# Nanobody changes against a putative NTP pyrophosphohydrolase from Azospirillum

Target, putative NTP pyrophosphohydrolase (possibly one domain of it): MPPILTSRRLVYANSKWRAYADDLRGDGTTVDGYLVVEPMHAGPDMVTGVAVLGETDGRFALLHNHRHPLGQRSWEMVKGFIDAGENPADAARRELTEETGLACDPEDLVPLGSFTPEGATMAARGLLFLARRCRPSGRPDTAAAISGTVPDGSGPDEIEIGLGATTLFDLETVERMAGNSEIEDAATLIGIYRALAWLKRECRETTPNTSS

Starting nanobody: QVQLQESGGGLVQAGGSLRLSCAASGRTSSIYYIGWFRKAPGKEREFVAAINLSGGTTYYADSVKGRFAFSRDNAKNTVYLQMNSLKPEDTAVYYCVATTFGPINPASEIWYLYWGQGTQVTVSS

Here is the predicted structure of the unmutated complex.
């Protein structure tokens, strides 16, 4: 039988997050102070955020974010919270532009499904998207510069720019980075592998099977 | 990606019937659920019905159970919503919706990315 919540205490909050200590009771079992973390603003079905993989000319946009808890940089998709009253597709396109300066048409946004960032502690779901055929947004006052050069096939990635810097990687490079743990962020890995599966299906559907 | 086209709306007297159609085009093989939401003047948009195209499971809002029923034509990627015993409170713009992944709650609009333009249903008393 699932445990029953008997007490919830707010133990921390800031502008983005709340943390609770929950007391739970089951048949003969006691849990005191189970940690639950949630975003400050609730969403339907706990859907509170989006993550977006931008694509242009067969290349994929990643950010080299500094992550304080890890003490290191992390290659990641664009991520952000859904604003009050905003639908997830609009949030995805807004966050993509704000963080990378890229834009895609609404018809080029591909939903890749949901994920839970950490179901043992976090009361949140995210929705994943692939944004195809991205172009510069053309809005100078929102420009997050695309800086750094995508390798021409020989050099390492040379991005020195802090949070908000975007690097474009070709498909083979993204697959290698995902497979060898250069990318460790869970949402980003899920997004990459779901995007690759979607692209593979698209290729089959647009290239007739000669033997079937 | 996926485009949805509704048809079959119109004016009907209370107690009458209509059949709505939703034809999907584009990347239709990726569609997992198709459903309907409706918007009446002065009210928030509300769930009407949904169907899981893989297993055929259907979901209905309590206000329409027993009166509305799905059928489908898989060859045409079209679902139909048979609406019987219509009431004036069923008056609304009906939107066909679709998702390409499994919603945790089929009745929650946050799970549906694809929306048609809507078809008006008017039930006169």
């Amino acid at each position: 039988m699932p445990p029953i919540l008997t007490s919830r205490r707010l133990v921390y909050a800031n502008s983005k997050w709340r943390a609770y200590a929950d007391d739970l009771r089951g048949d003969g079992t006691t849990v005191d102070g189970y940690l639950v973390v949630e975003p400050m603003h609730a969403g339907p079905d706990m859907v509170t955020g989006v993550a977006v993989l931008g694509e242009t000319d067969g290349r994929f946009a990643l950010l080299h974010n500094h992550r304080h808890p890890l003490g290191q940089r992390s290659w990641e998709m664009v991520k952000g919270f859904i604003d009050a009253g905003e639908n997830p597709a609009d949030a995805a396109r807004r966050e993509l532009t704000e963080e990378t300066g890229l834009a895609c048409d609404p018809e080029d946004l591909v939903p890749l499904g949901s994920f839970t960032p950490e179901g043992a502690t976090m009361a949140a779901r995210g929705l994943l998207f692939l944004a195809r055929r991205c172009r510069p947004s053309g809005r100078p006052d929102t420009a997050a510069a695309i800086s750094g050069t995508v390798p021409d096939g020989s050099g390492p990635d040379e991005i020195e720019i802090g949070l908000g810097a975007t690097t474009l990687f070709d498909l083979e490079t993204v697959e290698r980075m995902a497979g060898n743990s250069e990318i460790e962020d869970a949402a980003t890995l899920i997004g990459i592998y779901r995007a690759l599966a979607w692209l593979k299906r698209e290729c089959r559907e647009t290239t007739p099977n000669t033997s079937s | 990606q996926v485009q949805l086209q509704e048809s079959g709306g119109g004016l009907v007297q209370a107690g009458g019937s209509l059949r709505l159609s939703c034809a999907a085009s584009g990347r239709t093989s990726s569609i997992y659920y198709i459903g309907w939401f409706r918007k009446a003047p002065g009210k928030e948009r509300e769930f009407v019905a949904a169907i899981n195209l893989s297993g055929g499971t259907t979901y209905y809002a309590d206000s329409v159970k027993g009166r509305f029923a799905f059928s489908r034509d898989n060859a045409k990627n079209t679902v139909y919503l048979q609406m019987n015993s219509l009431k004036p409170e069923d008056t609304a713009v009906y939107y066909c919706v679709a998702t390409t992944f499994g919603p945790i709650n089929p009745a929650s609009e946050i799970w549906y990315l694809y929306w048609g333009q809507g078809t008006q249903v008017t039930v006169s008393s």

Residues are numbered sequentially along each chain, so nanobody positions may differ from antibody numbering schemes. The structures are computed models, and whether each change helps, hurts or leaves binding alone is also a computed judgement, not a measurement.

The site on the target has two characters. One part is a charged helical surface with Trp198, Arg201, Glu202 and Glu205. The other is mostly nonpolar: Pro44 and Val47 in a loop, Pro88 and Ala89 in a helix, and Pro111, Leu127 and Phe129 in strands. Asp45 and Arg125 add charge beside it.

In the starting model, the nanobody's CDR1 reaches the helical surface through Arg27, which forms a salt bridge with the target's Glu205. CDR3 covers the rest. Its Trp111 hydrogen-bonds to Asp45 and touches Val47, Ser114 and Arg125, while Ile110 meets Pro44, Val47 and Pro88. Phe101 and Leu113 both reach Pro111. Each trial below is compared with the reference, meaning the best design up to that point.

## Trial 1: I104P

I104P, in CDR3, swaps a flexible nonpolar side chain for a rigid ring, and is predicted to weaken binding. In the reference, Ile104 lies against the target's Arg125. Pro104 cannot be placed with confidence, so that contact is no longer assured. Proline's restriction of the loop may contribute. The starting design remains the reference.

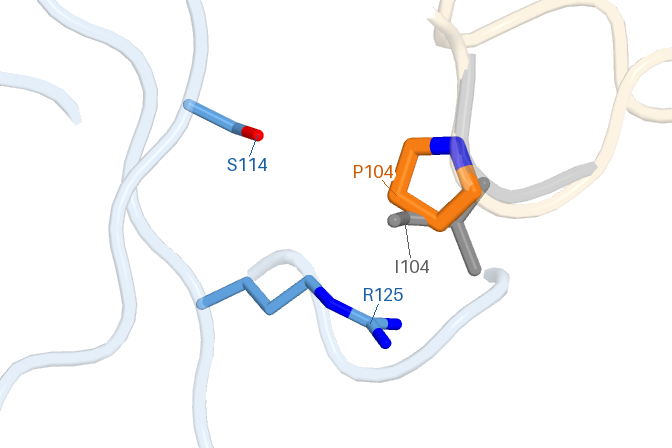
I104P, with the old side chain in gray, the new one in orange and the target's Ser114 and Arg125 in blue. Dashes in these pictures mark polar contacts in a single prediction; a bond that most other predictions lack is treated as absent in the text.

## Trial 2: S30F

S30F puts a large aromatic side chain in CDR1, and is predicted to be beneficial. Ser30 has no steady contact with the target, whereas Phe30 lies against Trp198 and Arg201. The backbone of the neighboring Ser29 also gains a hydrogen bond to Arg201. There is a cost: the nanobody's Arg27 loses its salt bridge with Glu205. The added aromatic surface probably outweighs it. Phe30 enters the reference.

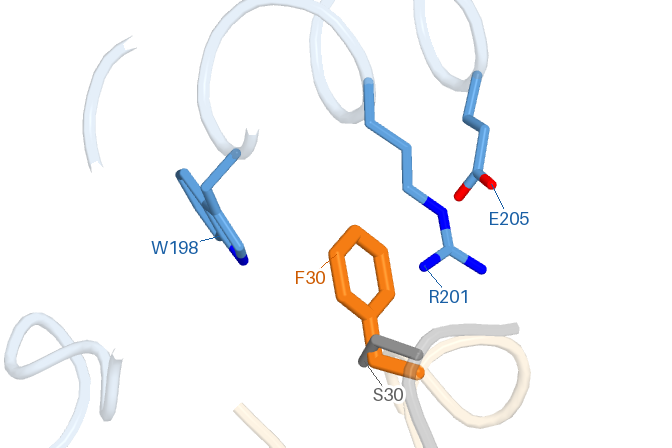
S30F, drawn with the target's Trp198, Arg201 and Glu205.

## Trial 3: I110V

I110V trims one carbon from a nonpolar CDR3 side chain, and is predicted to be neutral. Val110 touches the same target residues as Ile110 did: Pro44, Val47 and Pro88. The smaller side chain seems to provide enough nonpolar surface here. The reference keeps Ile110.

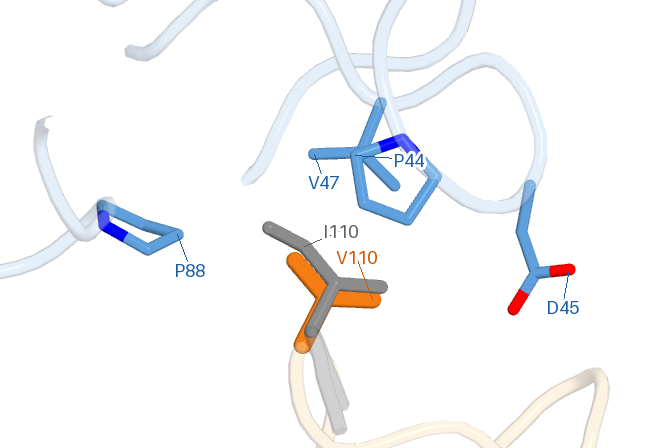
I110V, drawn with the target's Pro44, Asp45, Val47 and Pro88.

## Trial 4: L113F

L113F exchanges one nonpolar CDR3 side chain for a larger, aromatic one, and is predicted to stabilize the complex. Leu113 meets the target's Pro111 and Phe129; Phe113 meets both and adds Pro88 and Leu127. Greater nonpolar surface against a nonpolar patch is the likely reason. Phe113 joins Phe30 in the reference.

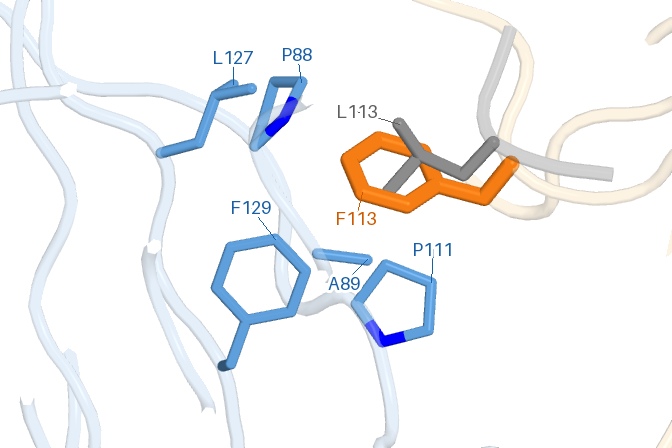
L113F, drawn with the target's Pro88, Ala89, Pro111, Leu127 and Phe129.

## Trial 5: I110V

I110V returns, now beside Phe113, and is again predicted to be harmless but no help. Val110 keeps the contacts with Pro44, Val47 and Pro88, although Phe113 loses its own contact with Pro88. The shared nonpolar character of the two side chains may explain the tie. The reference still carries Ile110.

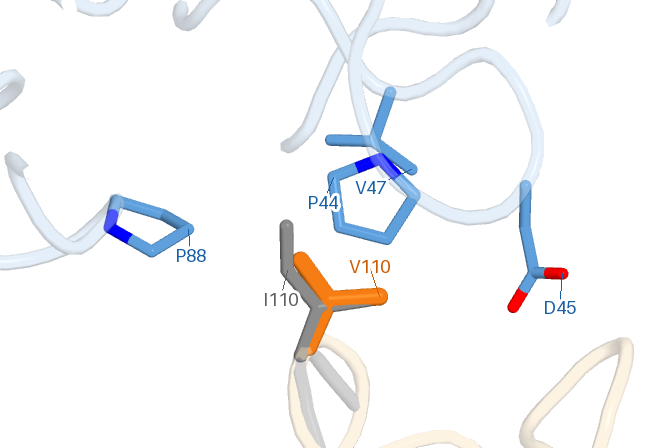
I110V in the newer reference, drawn with the target's Pro44, Asp45, Val47 and Pro88.

## Trial 6: F30S, I110V and F113L

F30S and F113L restore the starting residues at two positions, while I110V is repeated; together they are predicted to weaken binding severely. Ser30 leaves Trp198, Arg201 and Glu202 without their aromatic partner, and the backbone hydrogen bond from Ser29 to Arg201 disappears. Leu113 gives up Pro88 and Leu127. Since I110V alone was neutral, the loss of the two aromatic side chains is the likelier cause, though their shares cannot be separated. The reference is unchanged.

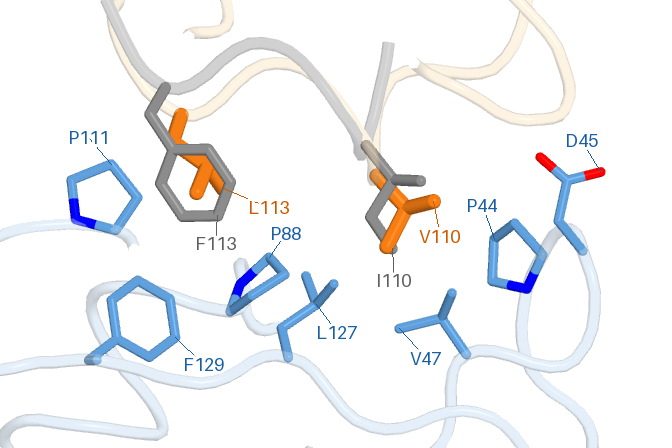
I110V and F113L, drawn with the target's Pro44, Asp45, Val47, Pro88, Pro111, Leu127 and Phe129.

## Trial 7: R27E, T100E and F101L

R27E reverses a charge in CDR1, while T100E adds one and F101L removes an aromatic ring in CDR3; the set is predicted to be strongly deleterious. In the reference, Arg27 forms a salt bridge with the target's Glu202, and Phe101 lies against Pro111 and Gly113. Thr100 makes only slight contact with Pro111. None of the three replacements has a confident position. Glu27 would bring negative charge toward an acidic surface, a plausible part of the harm, but the trial cannot divide the blame. The reference stands.

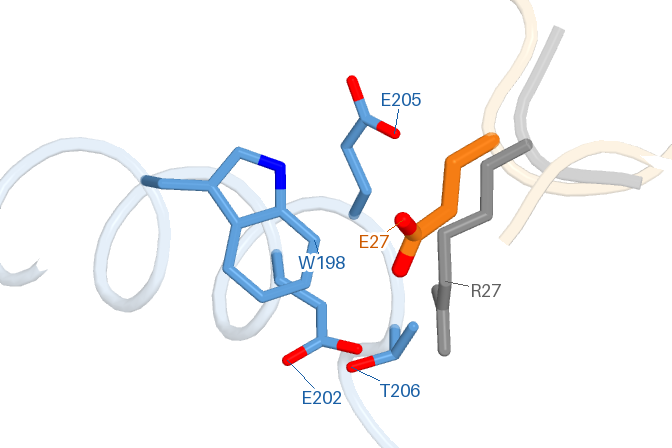
R27E, drawn with the target's Trp198, Glu202, Glu205 and Thr206.

## Trial 8: S29D, F30W and I104D

S29D and F30W alter neighboring CDR1 positions, and I104D puts an acid in CDR3; together they are predicted to destabilize the complex greatly. Asp29 gains a salt bridge with the target's Arg201 but sits near the like-charged Glu205, to which Ser29 had hydrogen-bonded. Trp30 keeps Phe30's contacts and adds a hydrogen bond to Glu205. Asp104 loses Ile104's contact with Arg125. Repulsion between Asp29 and Glu205 may contribute, but no single change can be held responsible. The reference does not move.

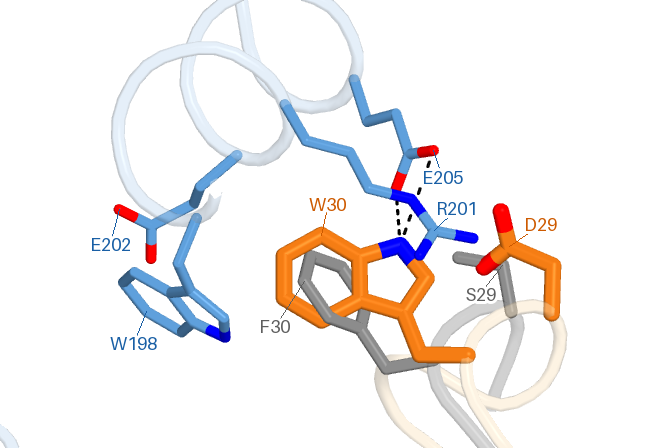
S29D and F30W, drawn with the target's Trp198, Arg201, Glu202 and Glu205.

## Trial 9: Y32E, I110V and W111Y

Y32E places an acid in CDR1, I110V trims CDR3 once more, and W111Y substitutes a smaller aromatic residue that carries a hydroxyl; the combination is predicted to strengthen binding. Neither Tyr32 nor Glu32 has a steady contact with the target. Val110 matches Ile110's contacts. Tyr111 keeps the hydrogen bond to Asp45 and the contacts with Val47 and Leu127, but gives up Ser114 and Arg125. With contacts mostly lost, the model does not show where the gain comes from. All three changes enter the reference.

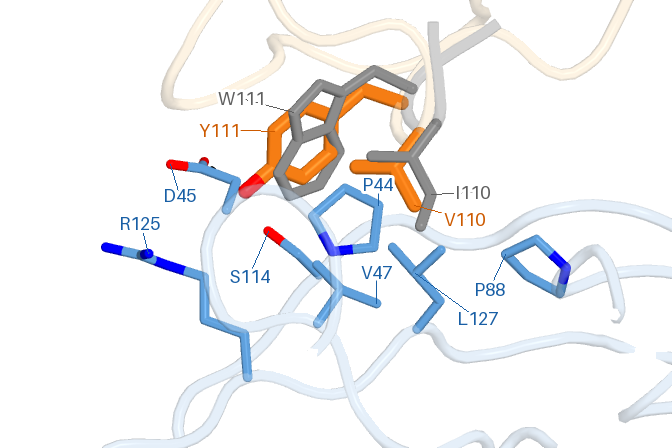
I110V and W111Y, drawn with the target's Pro44, Asp45, Val47, Pro88, Ser114, Arg125 and Leu127.

## Trial 10: R27K, I104P and E109A

R27K preserves positive charge in CDR1, while I104P and E109A change two CDR3 positions; the trio is predicted to be helpful. Lys27 retains the salt bridge with Glu202, gains contact with Trp198, and no longer sits close to the like-charged Arg132 and Arg133 of the target. Pro104 now rests on Ser114 and Arg125, where Ile104 had only slight contact with Asp45 and Arg125. Position 109 has no steady contact either way. Relief of charge crowding around residue 27 is one possible reason, but the gain belongs to the set. The reference takes on all three.

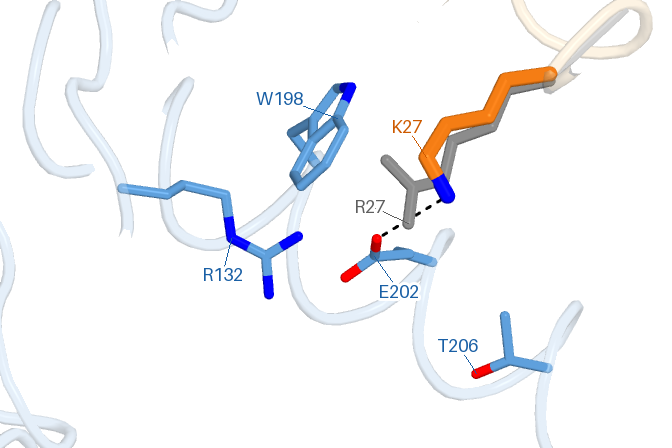
R27K, drawn with the target's Arg132, Trp198, Glu202 and Thr206.

## Trial 11: F30M, F101W and S108N

F30M replaces an aromatic side chain in CDR1, F101W enlarges one in CDR3, and S108N enlarges a polar residue nearby; the set is predicted to be very harmful. Met30 touches the same target residues as Phe30, and Asn108 makes the same slight contacts as Ser108. Trp101, however, trades Pro111 for Leu112 and Arg194, and Pro104 loses both of its contacts. The bulk of Trp101 may disturb the loop, though this trial does not isolate it. The reference holds.

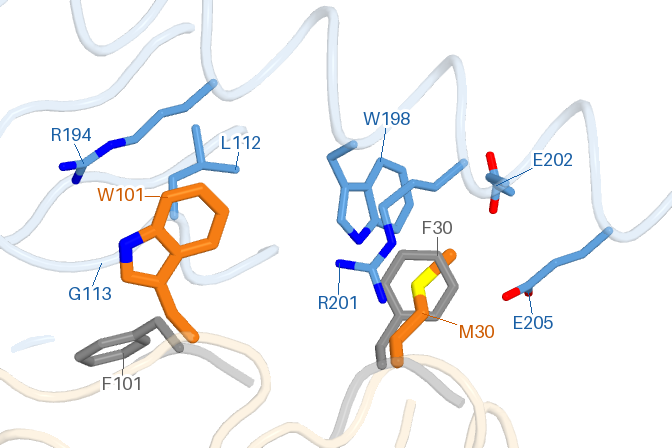
F30M and F101W, drawn with the target's Leu112, Gly113, Arg194, Trp198, Arg201, Glu202 and Glu205.

## Trial 12: Y111A

Y111A cuts a CDR3 side chain back to a methyl group, and is predicted to weaken binding greatly. Tyr111 hydrogen-bonds to the target's Asp45 and touches Val47 and Leu127; Ala111 has no steady contact. Pro104 also loses Ser114 and Arg125. A new salt bridge from the nanobody's Glu32 to Arg201 does not make up for this. As the only change made, it points to the tyrosine side chain as important. Tyr111 stays in the reference.

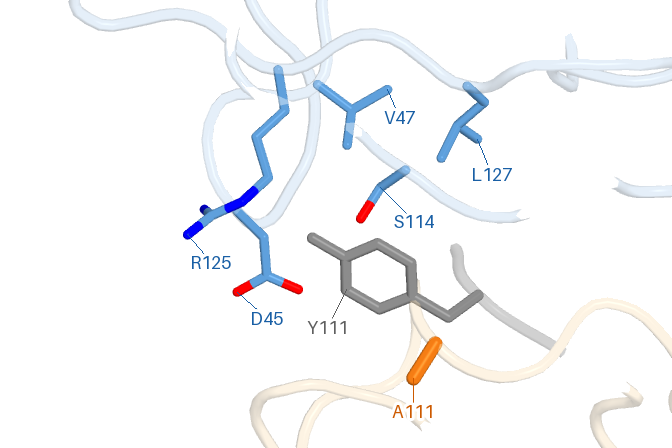
Y111A, drawn with the target's Asp45, Val47, Ser114, Arg125 and Leu127.

## Trial 13: S29R

S29R puts a long, positively charged side chain in CDR1, and is predicted to make no real difference. The backbone hydrogen bond to the target's Arg201 survives. Ser29's hydrogen bond to Glu205 gives way to a salt bridge from Arg29. One polar interaction probably stands in for the other, with no net gain. Ser29 is kept.

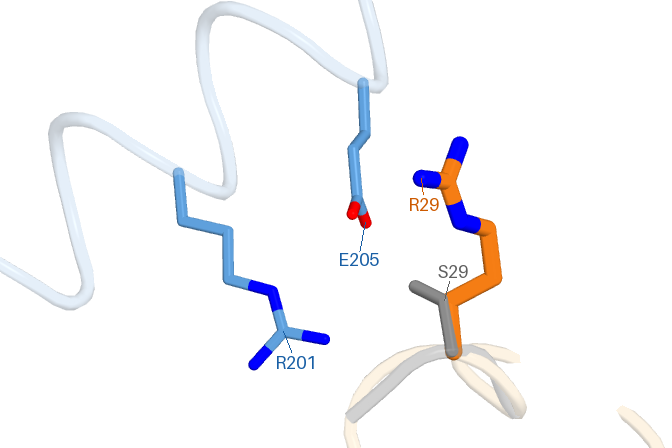
S29R, drawn with the target's Arg201 and Glu205.

## Trial 14: F30M, F101S and P104R

F30M again removes the CDR1 aromatic ring, while F101S and P104R bring a small polar and a charged side chain into CDR3; together they are predicted to be highly deleterious. Met30 once more keeps Phe30's contacts. Ser101 exchanges nonpolar contact with Pro111 and Gly113 for a hydrogen bond to Gly113's backbone. Arg104 lies near the like-charged Arg125, and that repulsion may be part of the problem. The three effects remain entangled, and the reference is retained.

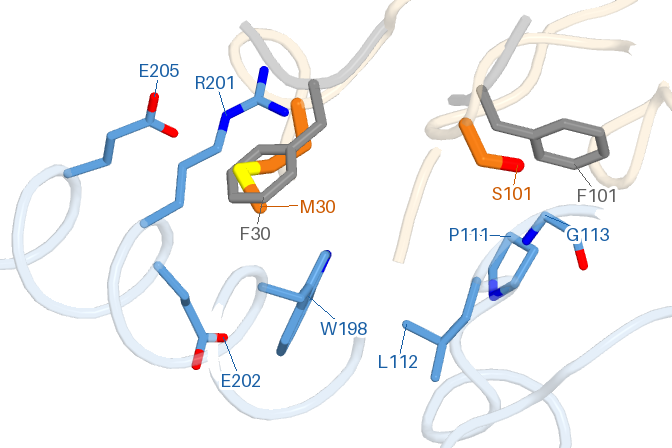
F30M and F101S, drawn with the target's Pro111, Leu112, Gly113, Trp198, Arg201, Glu202 and Glu205.

## Trial 15: F30Y, P104I and Y111W

F30Y adds a hydroxyl in CDR1, while P104I and Y111W restore the starting CDR3 residues; the combination is predicted to be harmful. Tyr30 hydrogen-bonds to the backbone of the target's Glu202, and Trp111 regains contact with Ser114 and Arg125 while keeping the hydrogen bond to Asp45. Ile104 loses only Ser114. The contacts, richer in places, do not explain the decline. The reference is not replaced.

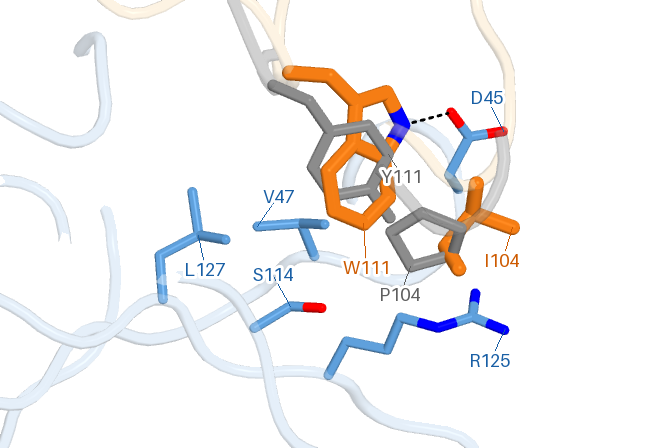
P104I and Y111W, drawn with the target's Asp45, Val47, Ser114, Arg125 and Leu127.

## The final design

The best design overall is the one from the trial of R27K, I104P and E109A. It also carries S30F, Y32E, I110V, W111Y and L113F, and is predicted to bind far more strongly than the starting nanobody.

Final nanobody: QVQLQESGGGLVQAGGSLRLSCAASGKTSFIEYIGWFRKAPGKEREFVAAINLSGGTTYYADSVKGRFAFSRDNAKNTVYLQMNSLKPEDTAVYYCVATTFGPPNPASAVYYFYWGQGTQVTVSS

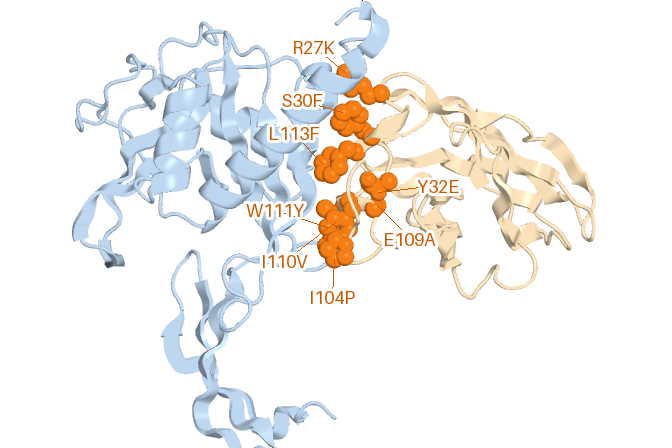
The whole final complex, with the target in pale blue, the nanobody in pale orange and the side chains that differ from the start as orange spheres.

## What this target wants from a binder

The predictions favor an aromatic anchor at each end of the interface. At position 30, phenylalanine suits the surface around the target's Trp198 and Arg201. Serine offers too little, and sets containing methionine, tryptophan or tyrosine all fared worse, though none tested that residue alone. At position 113, phenylalanine is favored over leucine against the nonpolar patch around Pro111 and Phe129.

Position 111 needs a substantial side chain that can reach Asp45 and Val47. Alanine is clearly disfavored; tyrosine's advantage over tryptophan rests on combined changes. Position 110 needs only a modest nonpolar side chain, since valine and isoleucine are interchangeable in the direct comparisons.

At position 27, a positive charge facing Glu202 looks sensible, and lysine appears in the final design. The acidic alternative failed only in company. Position 29 tolerates serine or arginine, while aspartate, near Glu205, remains a doubtful choice. Phenylalanine at 101 is worth keeping: every set that replaced it did much worse, although its own share is unproven.

Position 104 depends on context. Proline was unfavorable in the starting design yet belongs to the final one, while aspartate and arginine appeared only in sets that failed. The broader caution is that added contacts do not guarantee a better prediction, and that changes tested together should be separated before any one is trusted.